Student: How does a nanobody grip a site where polar and charged side chains sit among a few hydrophobic ones, spread over strands and loops? The target is the phosphocarrier protein HPr from Clostridia.

Target sequence: MVSEKVIVLNPTGLHARPAAQLIKTAAQFKSHIIISKDNQQGSAKSLIALLGLGIRQGTEITVMAEGPDEEDALSSLIELIRSGFGELKSY

Starting nanobody: QVQLQESGGGLVQPGGSLRLSCAASGSGVDEYVFGWYRQPPGKQREWVATIFSRGGTNYADSVKGRFAISRDNAKNTVYLQMNDLKPEDTAVYYCNALLDDLESWGQGTQVTVSS

Here is the predicted structure of the unmutated complex.
């Protein structure tokens, strides 16, 4: 199992569009992927779970992955989150 | 999908210990990620501990060093060993199972920590 903490930087957090992008990326991997925020957890492959976490700009989350592709899964999700889901770039 | 049944709750004094059990049934139980959650009186359900299919574990800060999650795949059972219990640990404890977007919950077991 591998894990990393990351701060969500984009203005809308993990609302509908960023959550959908995160799920699309997570679904590419065979590993279990769990997002943890405060005293809540949810599968990164479940839209209802991700939206239920209420993750906003500035929220620190933990991404955890376990499986045959766990390191690639973690790295890809962390890169996506740090990129801000296309909301941090001008043009 | 799996079905879950918790047991092992009860009344215990501060500083005491309890072990909760979660019996899982269905196909593919060993592939699921299991967790324990708790709902204190008048509060929202909160995450306590997680155990992944290959045995990786993670804990909420409030229980680290006091609680231990484990699994016995031969018995399809997940355990939560709770030590040094405090009144704030009083809650209904729920077992949870995840496989991709599939999620299952048990019915809960009451833990009461009171003198």
């Amino acid at each position: 199992m591998v894990s990393e903490k990351v701060i969500v930087l984009n203005p809308t957090g993990l609302h509908a569009r960023p959550a959908a992008q995160l799920i699309k990326t997570a679904a590419q991997f065979k590993s279990h992927i769990i997002i943890s925020k405060d005293n809540q957890q949810g599968s990164a492959k479940s839209l209802i779970a991700l939206l239920g976490l209420g993750i906003r700009q500035g929220t620190e989350i933990t991404v955890m992955a376990e499986g045959p592709d766990e390191e690639d899964a973690l790295s890809s999700l962390i890169e996506l989150i740090r990129s801000g889901f296309g909301e941090l770039k001008s043009y | 999908q799996v079905q879950l049944q918790e047991s092992g709750g009860g009344l215990v004094q501060p500083g005491g210990s309890l072990r909760l059990s979660c019996a899982a049934s269905g196909s593919g139980v060993d592939e699921y990620v299991f967790g324990w959650y708790r709902q204190p009186p008048g509060k929202q359900r909160e995450w306590v501990a997680t155990i992944f299919s290959r045995g990786g574990t993670n804990y909420a800060d409030s229980v680290k060093g006091r609680f231990a999650i484990s699994r016995d795949n031969a018995k399809n059972t997940v355990y939560l060993q709770m030590n040094d219990l405090k009144p704030e640990d009083t809650a209904v404890y729920y077992c949870n199972a995840l496989l991709d977007d599939l999620e299952s919950w048990g019915q809960g077991t009451q833990v009461t920590v009171s003198s």

Tutor: It has to supply both hydrogen bonds and nonpolar contact. Every structure and binding outcome we discuss is computed rather than measured. With each chain numbered sequentially, the binder's CDR2 loop meets the target's Met1, His32, Ile34, Met64 and Glu66. Its CDR1 also reaches His32, its framework lies along target residues Asn39 to Gln41, and its CDR3 meets target Ser43 and Lys45. Each variant is compared with the best design so far, the reference.

Student: The binder's Thr57 only grazes target Met1, as its Leu99 does target His32. Explain what T57V+L99R does to binding.

Tutor: It enhances predicted binding, making this the reference. Both new residues stay marginal, while binder Trp47 gains contact with target Asn39 and binder Ser53 loses a hydrogen bond to target Glu66. The contacts don't explain the gain.

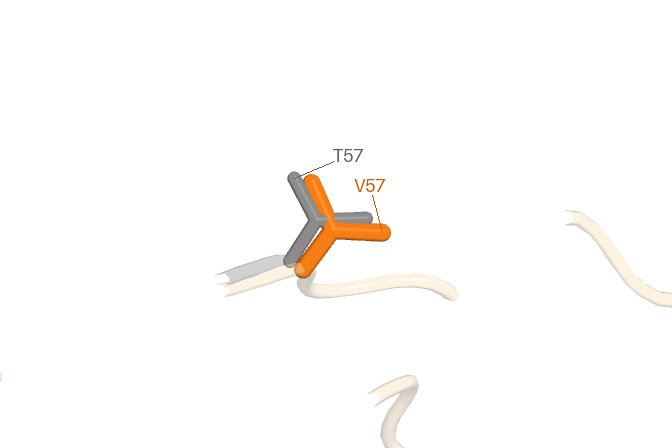
T57V, with no target residue near enough to draw; close-ups show old side chains in gray, new ones in orange and target residues in blue. The close-ups each come from a single predicted structure, whose polar contacts are dashed; the description keeps to bonds found in a majority of the models.

Student: The binder's Arg54 lies against target Glu66, Gly67 and Pro68, and its Asn58 against target Met64. With R54S+N58R, does the binder become less sticky?

Tutor: Yes, far less sticky in the prediction. Ser54 hydrogen-bonds to Glu66 but no longer covers Gly67 or Pro68, and Arg58 adds target Met1. Uncovering that target loop may be costly, though either mutation could be responsible.

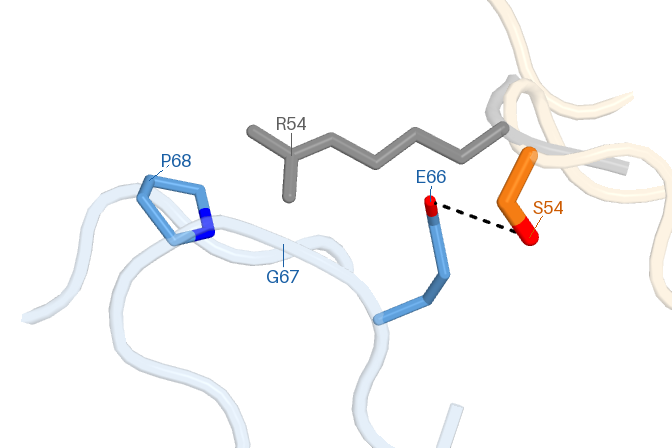
R54S beside target Glu66, Gly67 and Pro68.

Student: Binder Val57 just brushes target Met1. Is the binder worse after V57P?

Tutor: Yes, it is predicted to bind worse. Pro57 makes no lasting contact, and binder Ser53 and Gly56 lose hydrogen bonds to target His32 and Glu66, respectively. Proline's constrained backbone probably distorts CDR2.

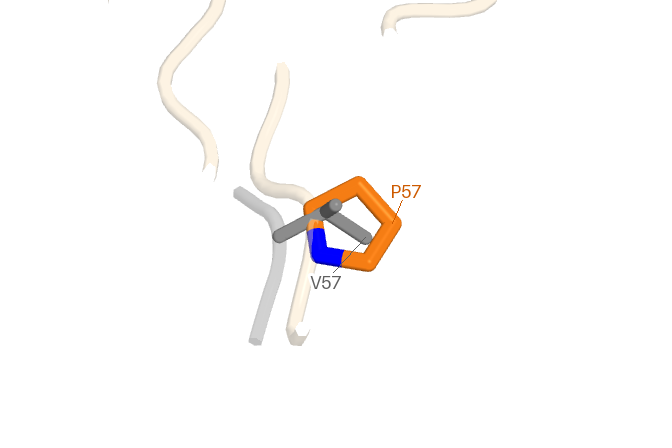
V57P, with no target residue close enough to show.

Student: Binder Asp100 rests on target Lys45 and forms a salt bridge with it, while its backbone hydrogen-bonds to target Ser43. If we make D100E, do we lose affinity?

Tutor: Yes, predicted affinity falls sharply. Glu100 keeps the bridge and the backbone bond but stops resting on Lys45, and CDR2's hydrogen bonds shift. The charge is the same, so the extra length seems to spoil the fit.

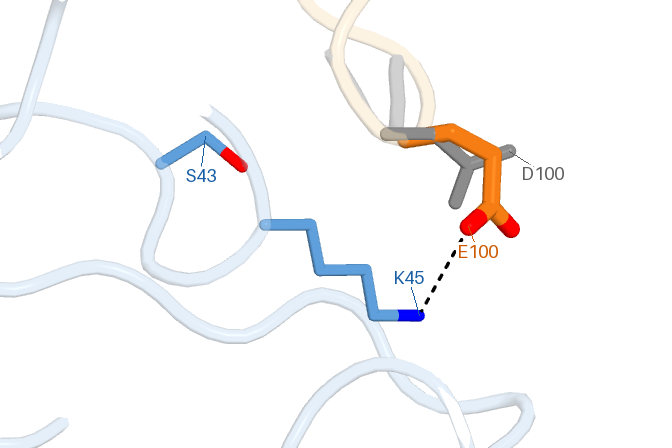
D100E beside target Ser43 and Lys45.

Student: Binder Leu98 skims target His32, Ile34 and Ser43. Assess whether L98N damages binding.

Tutor: It doesn't; modelled binding improves, and Asn98 is carried forward. It only skims Ile34 and Ser43, so no new contact accounts for this. A small neutral amide may suit this partly polar edge better than leucine.

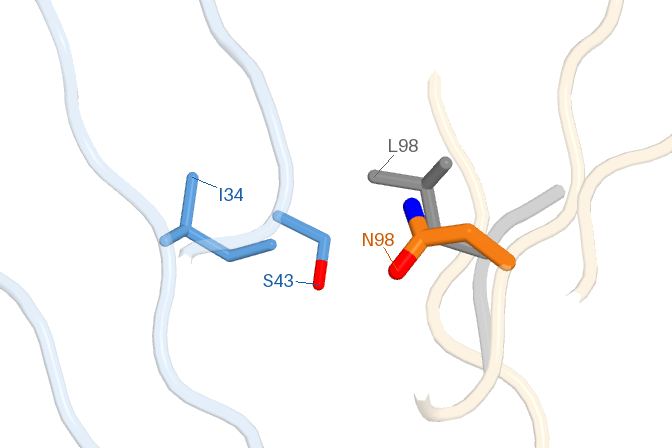
L98N near target Ile34 and Ser43.

Student: Binder Gly55 hardly contacts target Glu66, while the backbone of binder Gly56 hydrogen-bonds to it. What does G55A+G56R do to binding?

Tutor: It greatly impairs predicted binding. Ala55 stays peripheral, Arg56 trades the Glu66 bond for contact with target Met1, and binder Asn58 leaves target Met64. A bulky arginine may displace the turn, but this pair doesn't isolate it.

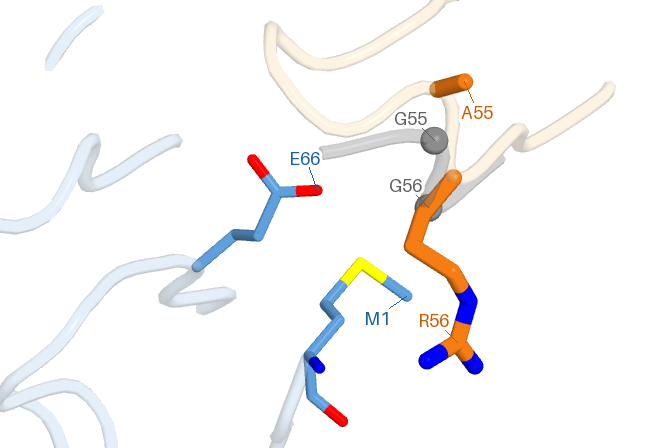
G55A+G56R with target Met1 and Glu66.

Student: Back to binder Asp100, which holds target Ser43 and Lys45. Does D100Y make the binder less sticky?

Tutor: Yes, it is expected to be much less sticky. No reliable bound arrangement emerges, so I can't describe new contacts. Tyrosine removes the charge that complements Lys45 and adds bulk, and both plausibly hurt.

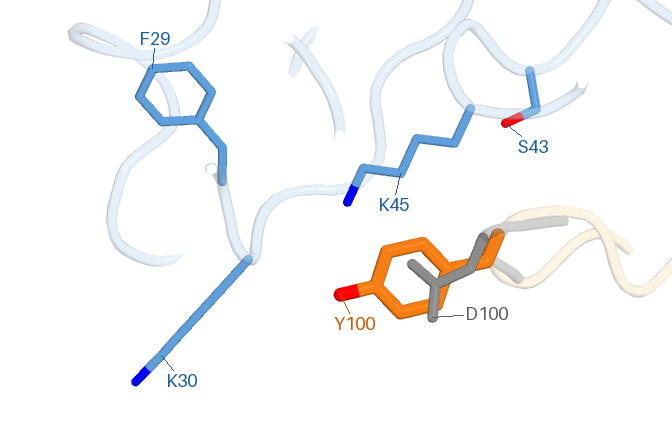
D100Y with target Phe29, Lys30, Ser43 and Lys45.

Student: Binder Gly55 sits at the fringe of target Glu66. Is the binder worse after G55H?

Tutor: No, it is predicted to bind about the same, and the reference stays. His55 remains at that fringe, though binder Tyr37 loses a hydrogen bond to the backbone of target Gln41. The apparent room here points to Arg56 as the trouble in the earlier pair.

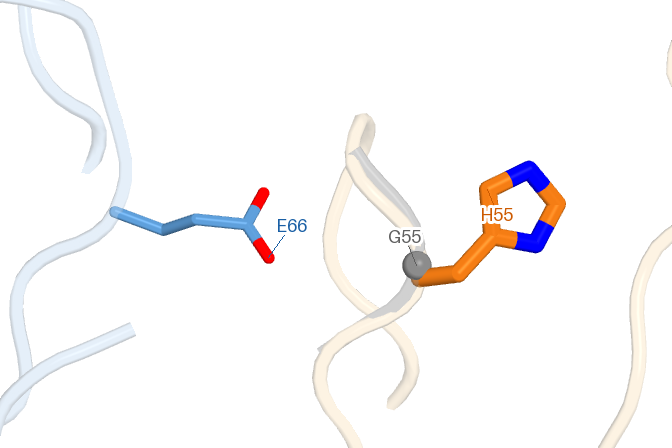
G55H near target Glu66.

Student: Binder Thr50 hydrogen-bonds to target Gln41, and binder Asn98 lightly touches target Ile34 and Ser43. If we make T50I+N98D, do we lose affinity?

Tutor: Yes, computed affinity drops steeply. Ile50 leans on Ile34 without bonding to Gln41, and Asp98 only grazes Ser43. The lost hydroxyl, the new charge or both could be responsible.

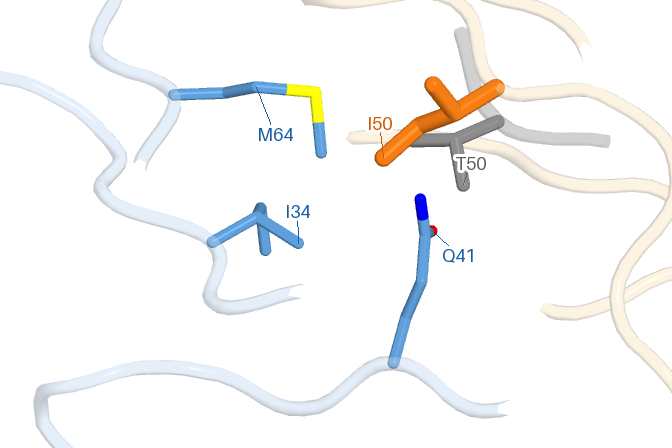
T50I among target Ile34, Gln41 and Met64.

Student: Besides that bond from binder Thr50 to target Gln41, binder Ser53 hydrogen-bonds to target His32 and, through its backbone, to target Glu66. Assess whether T50Y+S53R damages binding.

Tutor: It does; predicted binding suffers badly, and the complex can't be modelled with confidence. Two large side chains replacing small hydroxyl-bearing ones probably crowd the interface.

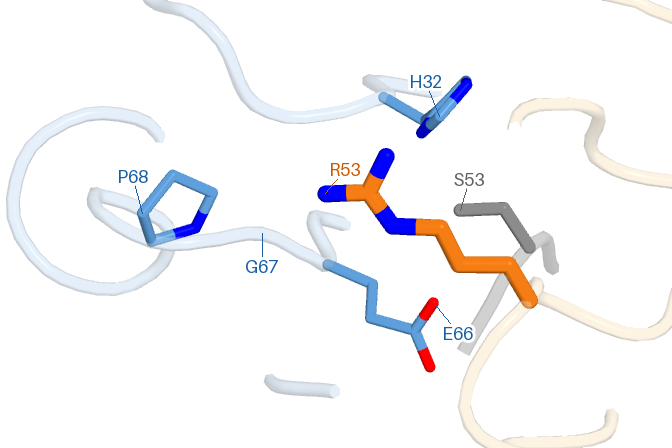
S53R with target His32, Glu66, Gly67 and Pro68.

Student: Binder Gly56 has its backbone bond to target Glu66, and binder Asn58 now bonds to target Gln41 while touching Met64. Explain what G56S+N58T does.

Tutor: It enhances predicted binding and becomes the reference. Ser56 keeps the backbone bond and adds a side-chain hydrogen bond to Glu66. Thr58 gives up Gln41 and Met64, and both new residues settle against target Met1. A hydroxyl suits a carboxylate, which may explain the gain, though neither mutation is tested alone.

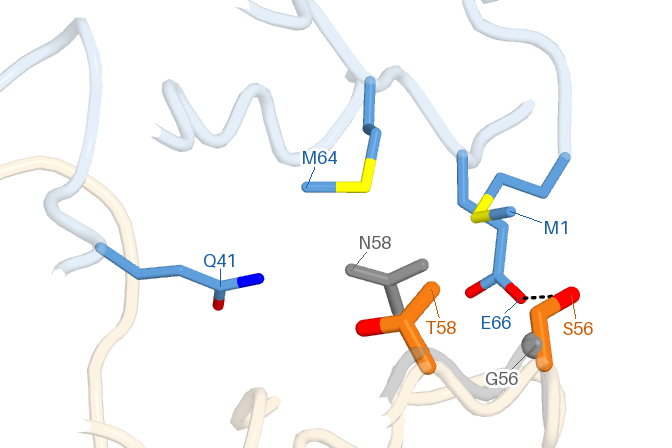
G56S+N58T with target Met1, Gln41, Met64 and Glu66.

Student: Binder Ser53 links target His32 and Glu66, while binder Asp101 scarcely reaches target Lys45. With S53T+D101L, is the binder less sticky?

Tutor: Yes, far less, by prediction. Thr53 gains a bond to Glu66 but touches His32 without bonding. Leu101 stays marginal, yet neighbouring Asp100 loses its bond to target Ser43 and its close fit against Lys45. Either loop's disturbance could matter.

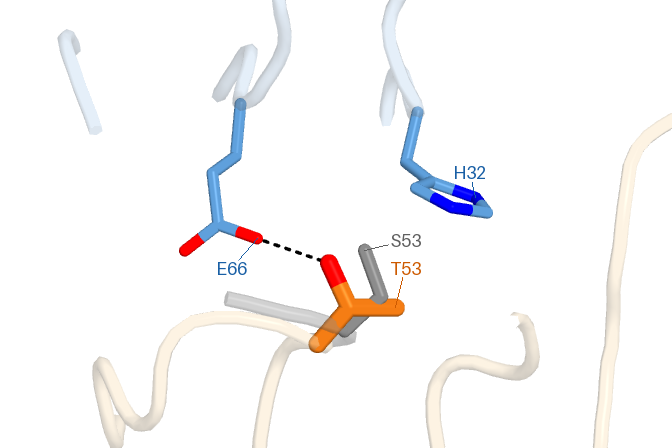
S53T beside target His32 and Glu66.

Student: Binder Thr50 still bonds to target Gln41. Is the binder worse than the reference after T50I alone?

Tutor: Yes, it is modelled to bind far worse. Ile50 touches Gln41, but its side chain cannot hydrogen-bond, and binder Thr58 slips off target Met1. This suggests that the target's amide needs a polar partner here.

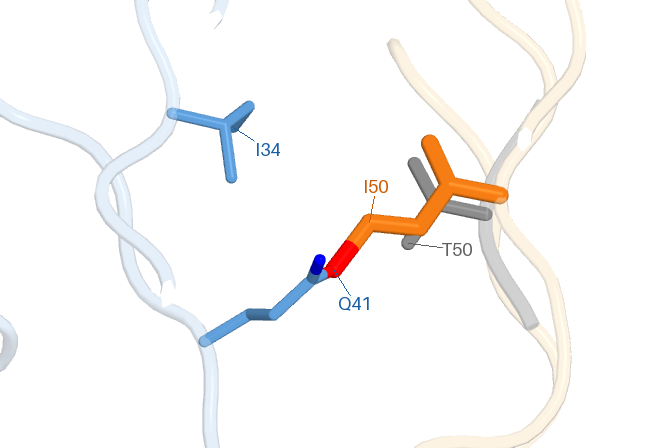
T50I beside target Ile34 and Gln41.

Student: Binder Val33 rests on target His32, and binder Phe52 nestles among target Met1, His32, Ile34 and Glu66. Do we lose affinity with V33H+F52R?

Tutor: Yes, predicted affinity falls a long way, with no dependable model of the complex. Putting polar side chains into this largely nonpolar contact is a likely cause.

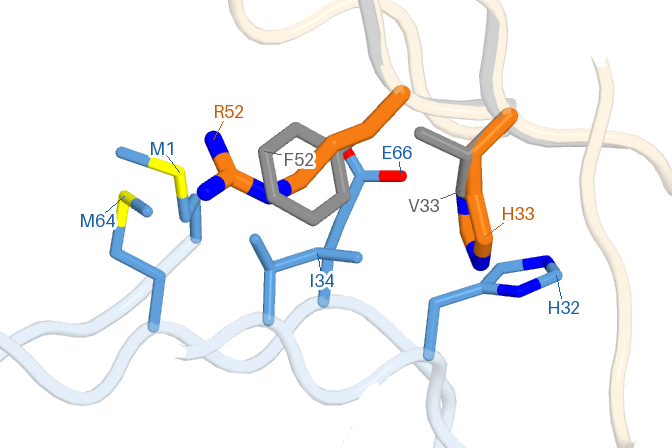
V33H+F52R laid onto the earlier design's pose, with target Met1, His32, Ile34, Met64 and Glu66.

Student: With binder Phe52 in that same cluster and binder Asp101 grazing target Lys45, assess whether F52Y+D101N damages binding.

Tutor: It does; computed binding suffers severely, and the binder's placement is again uncertain. Both mutations look mild, but the cluster may lack room for tyrosine's hydroxyl, or Asp101 may help shape CDR3.

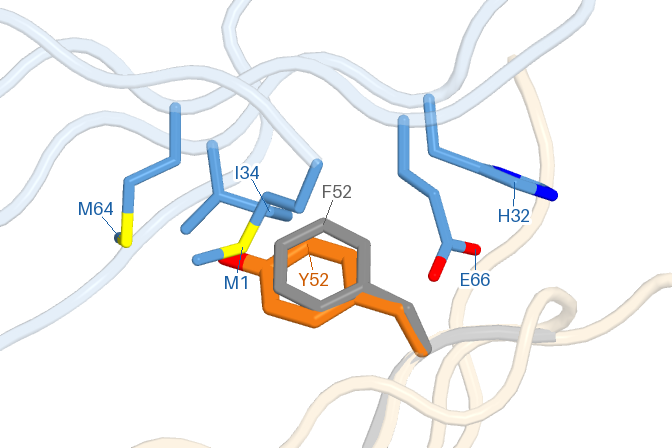
F52Y laid onto the earlier design's pose, with target Met1, His32, Ile34, Met64 and Glu66.

Student: Given binder Ser53's hydrogen bonds to target His32 and Glu66, what does S53H do to binding?

Tutor: It impairs predicted binding. His53 lies against His32, and both bonds are gone. Serine's small size probably lets side chain and backbone reach their partners together.

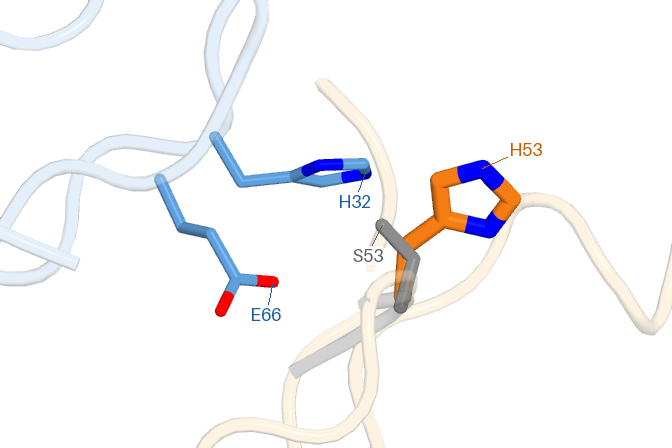
S53H beside target His32 and Glu66.

Student: Binder Asn98 makes only glancing contact with target Ile34 and Ser43. Does N98D alone make the binder less sticky?

Tutor: Yes, much less sticky in the model. Asp98 brushes the same residues plus target His32, so the contacts don't explain it. Perhaps a charge partly shielded from water, with no salt bridge to the target, is costly.

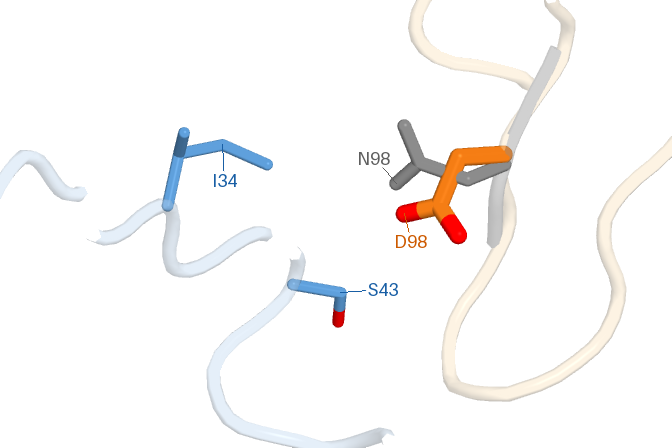
N98D near target Ile34 and Ser43.

Student: Binder Glu31 bonds through its backbone to target His32, and binder Asp100 holds target Ser43 and Lys45. If we make E31I+D100A, do we lose affinity?

Tutor: Yes, expected affinity falls. Both backbone bonds survive and Ala100 still rests on Lys45, but the salt bridge disappears. That is the likeliest cause, although Ile31 may contribute.

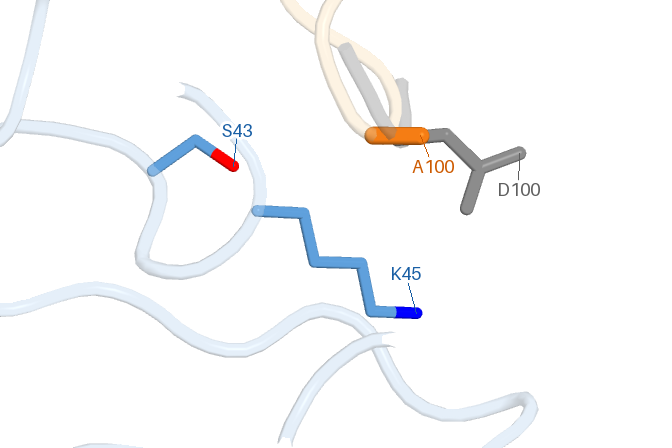
D100A beside target Ser43 and Lys45.

Student: Which design comes out best overall?

Tutor: The one carrying G56S+T57V+N58T+L98N+L99R. It is predicted to bind far better than the start, and its interface is modelled with confidence.

Final sequence: QVQLQESGGGLVQPGGSLRLSCAASGSGVDEYVFGWYRQPPGKQREWVATIFSRGSVTYADSVKGRFAISRDNAKNTVYLQMNDLKPEDTAVYYCNANRDDLESWGQGTQVTVSS

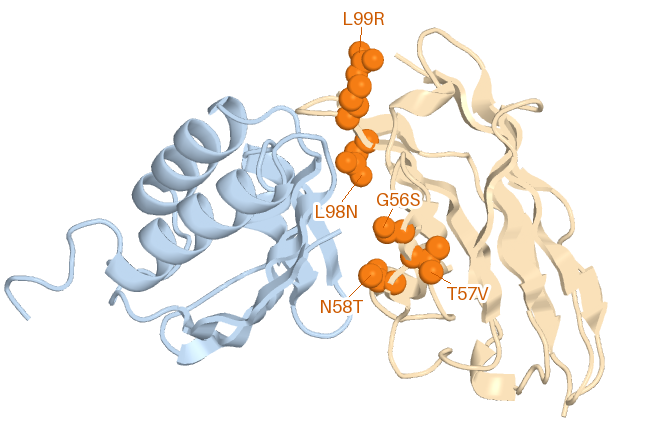
The final complex, with the target pale blue, the binder pale orange and side chains that differ from the start as orange spheres.

Student: So what does this target want from a binder?

Tutor: The predictions favor a phenylalanine surrounded by small hydrogen-bonding side chains in CDR2. Binder Phe52 covers target Met1, His32, Ile34 and Glu66. Around it, the hydroxyls of Thr50, Ser53 and Ser56 meet target Gln41, His32 and Glu66, respectively. Binder Arg54 stretches along target Glu66 to Pro68, and binder Thr58 touches target Met1.

In CDR3 they favor a short acid, Asp100, against target Lys45, and neutral Asn98 over leucine or aspartate. Binder Val33 and Arg99 lie against target His32. The framework's Tyr37, Glu46 and Trp47 hold target Asn39 to Gln41, though no variant tests them.

They disfavor isoleucine at binder position 50, histidine at 53, proline at 57, negative charge at 98 and larger side chains at 100. Replacing binder Phe52, Arg54 or Asp101, or putting arginine at 56, also looks risky, although that evidence comes only from paired mutations.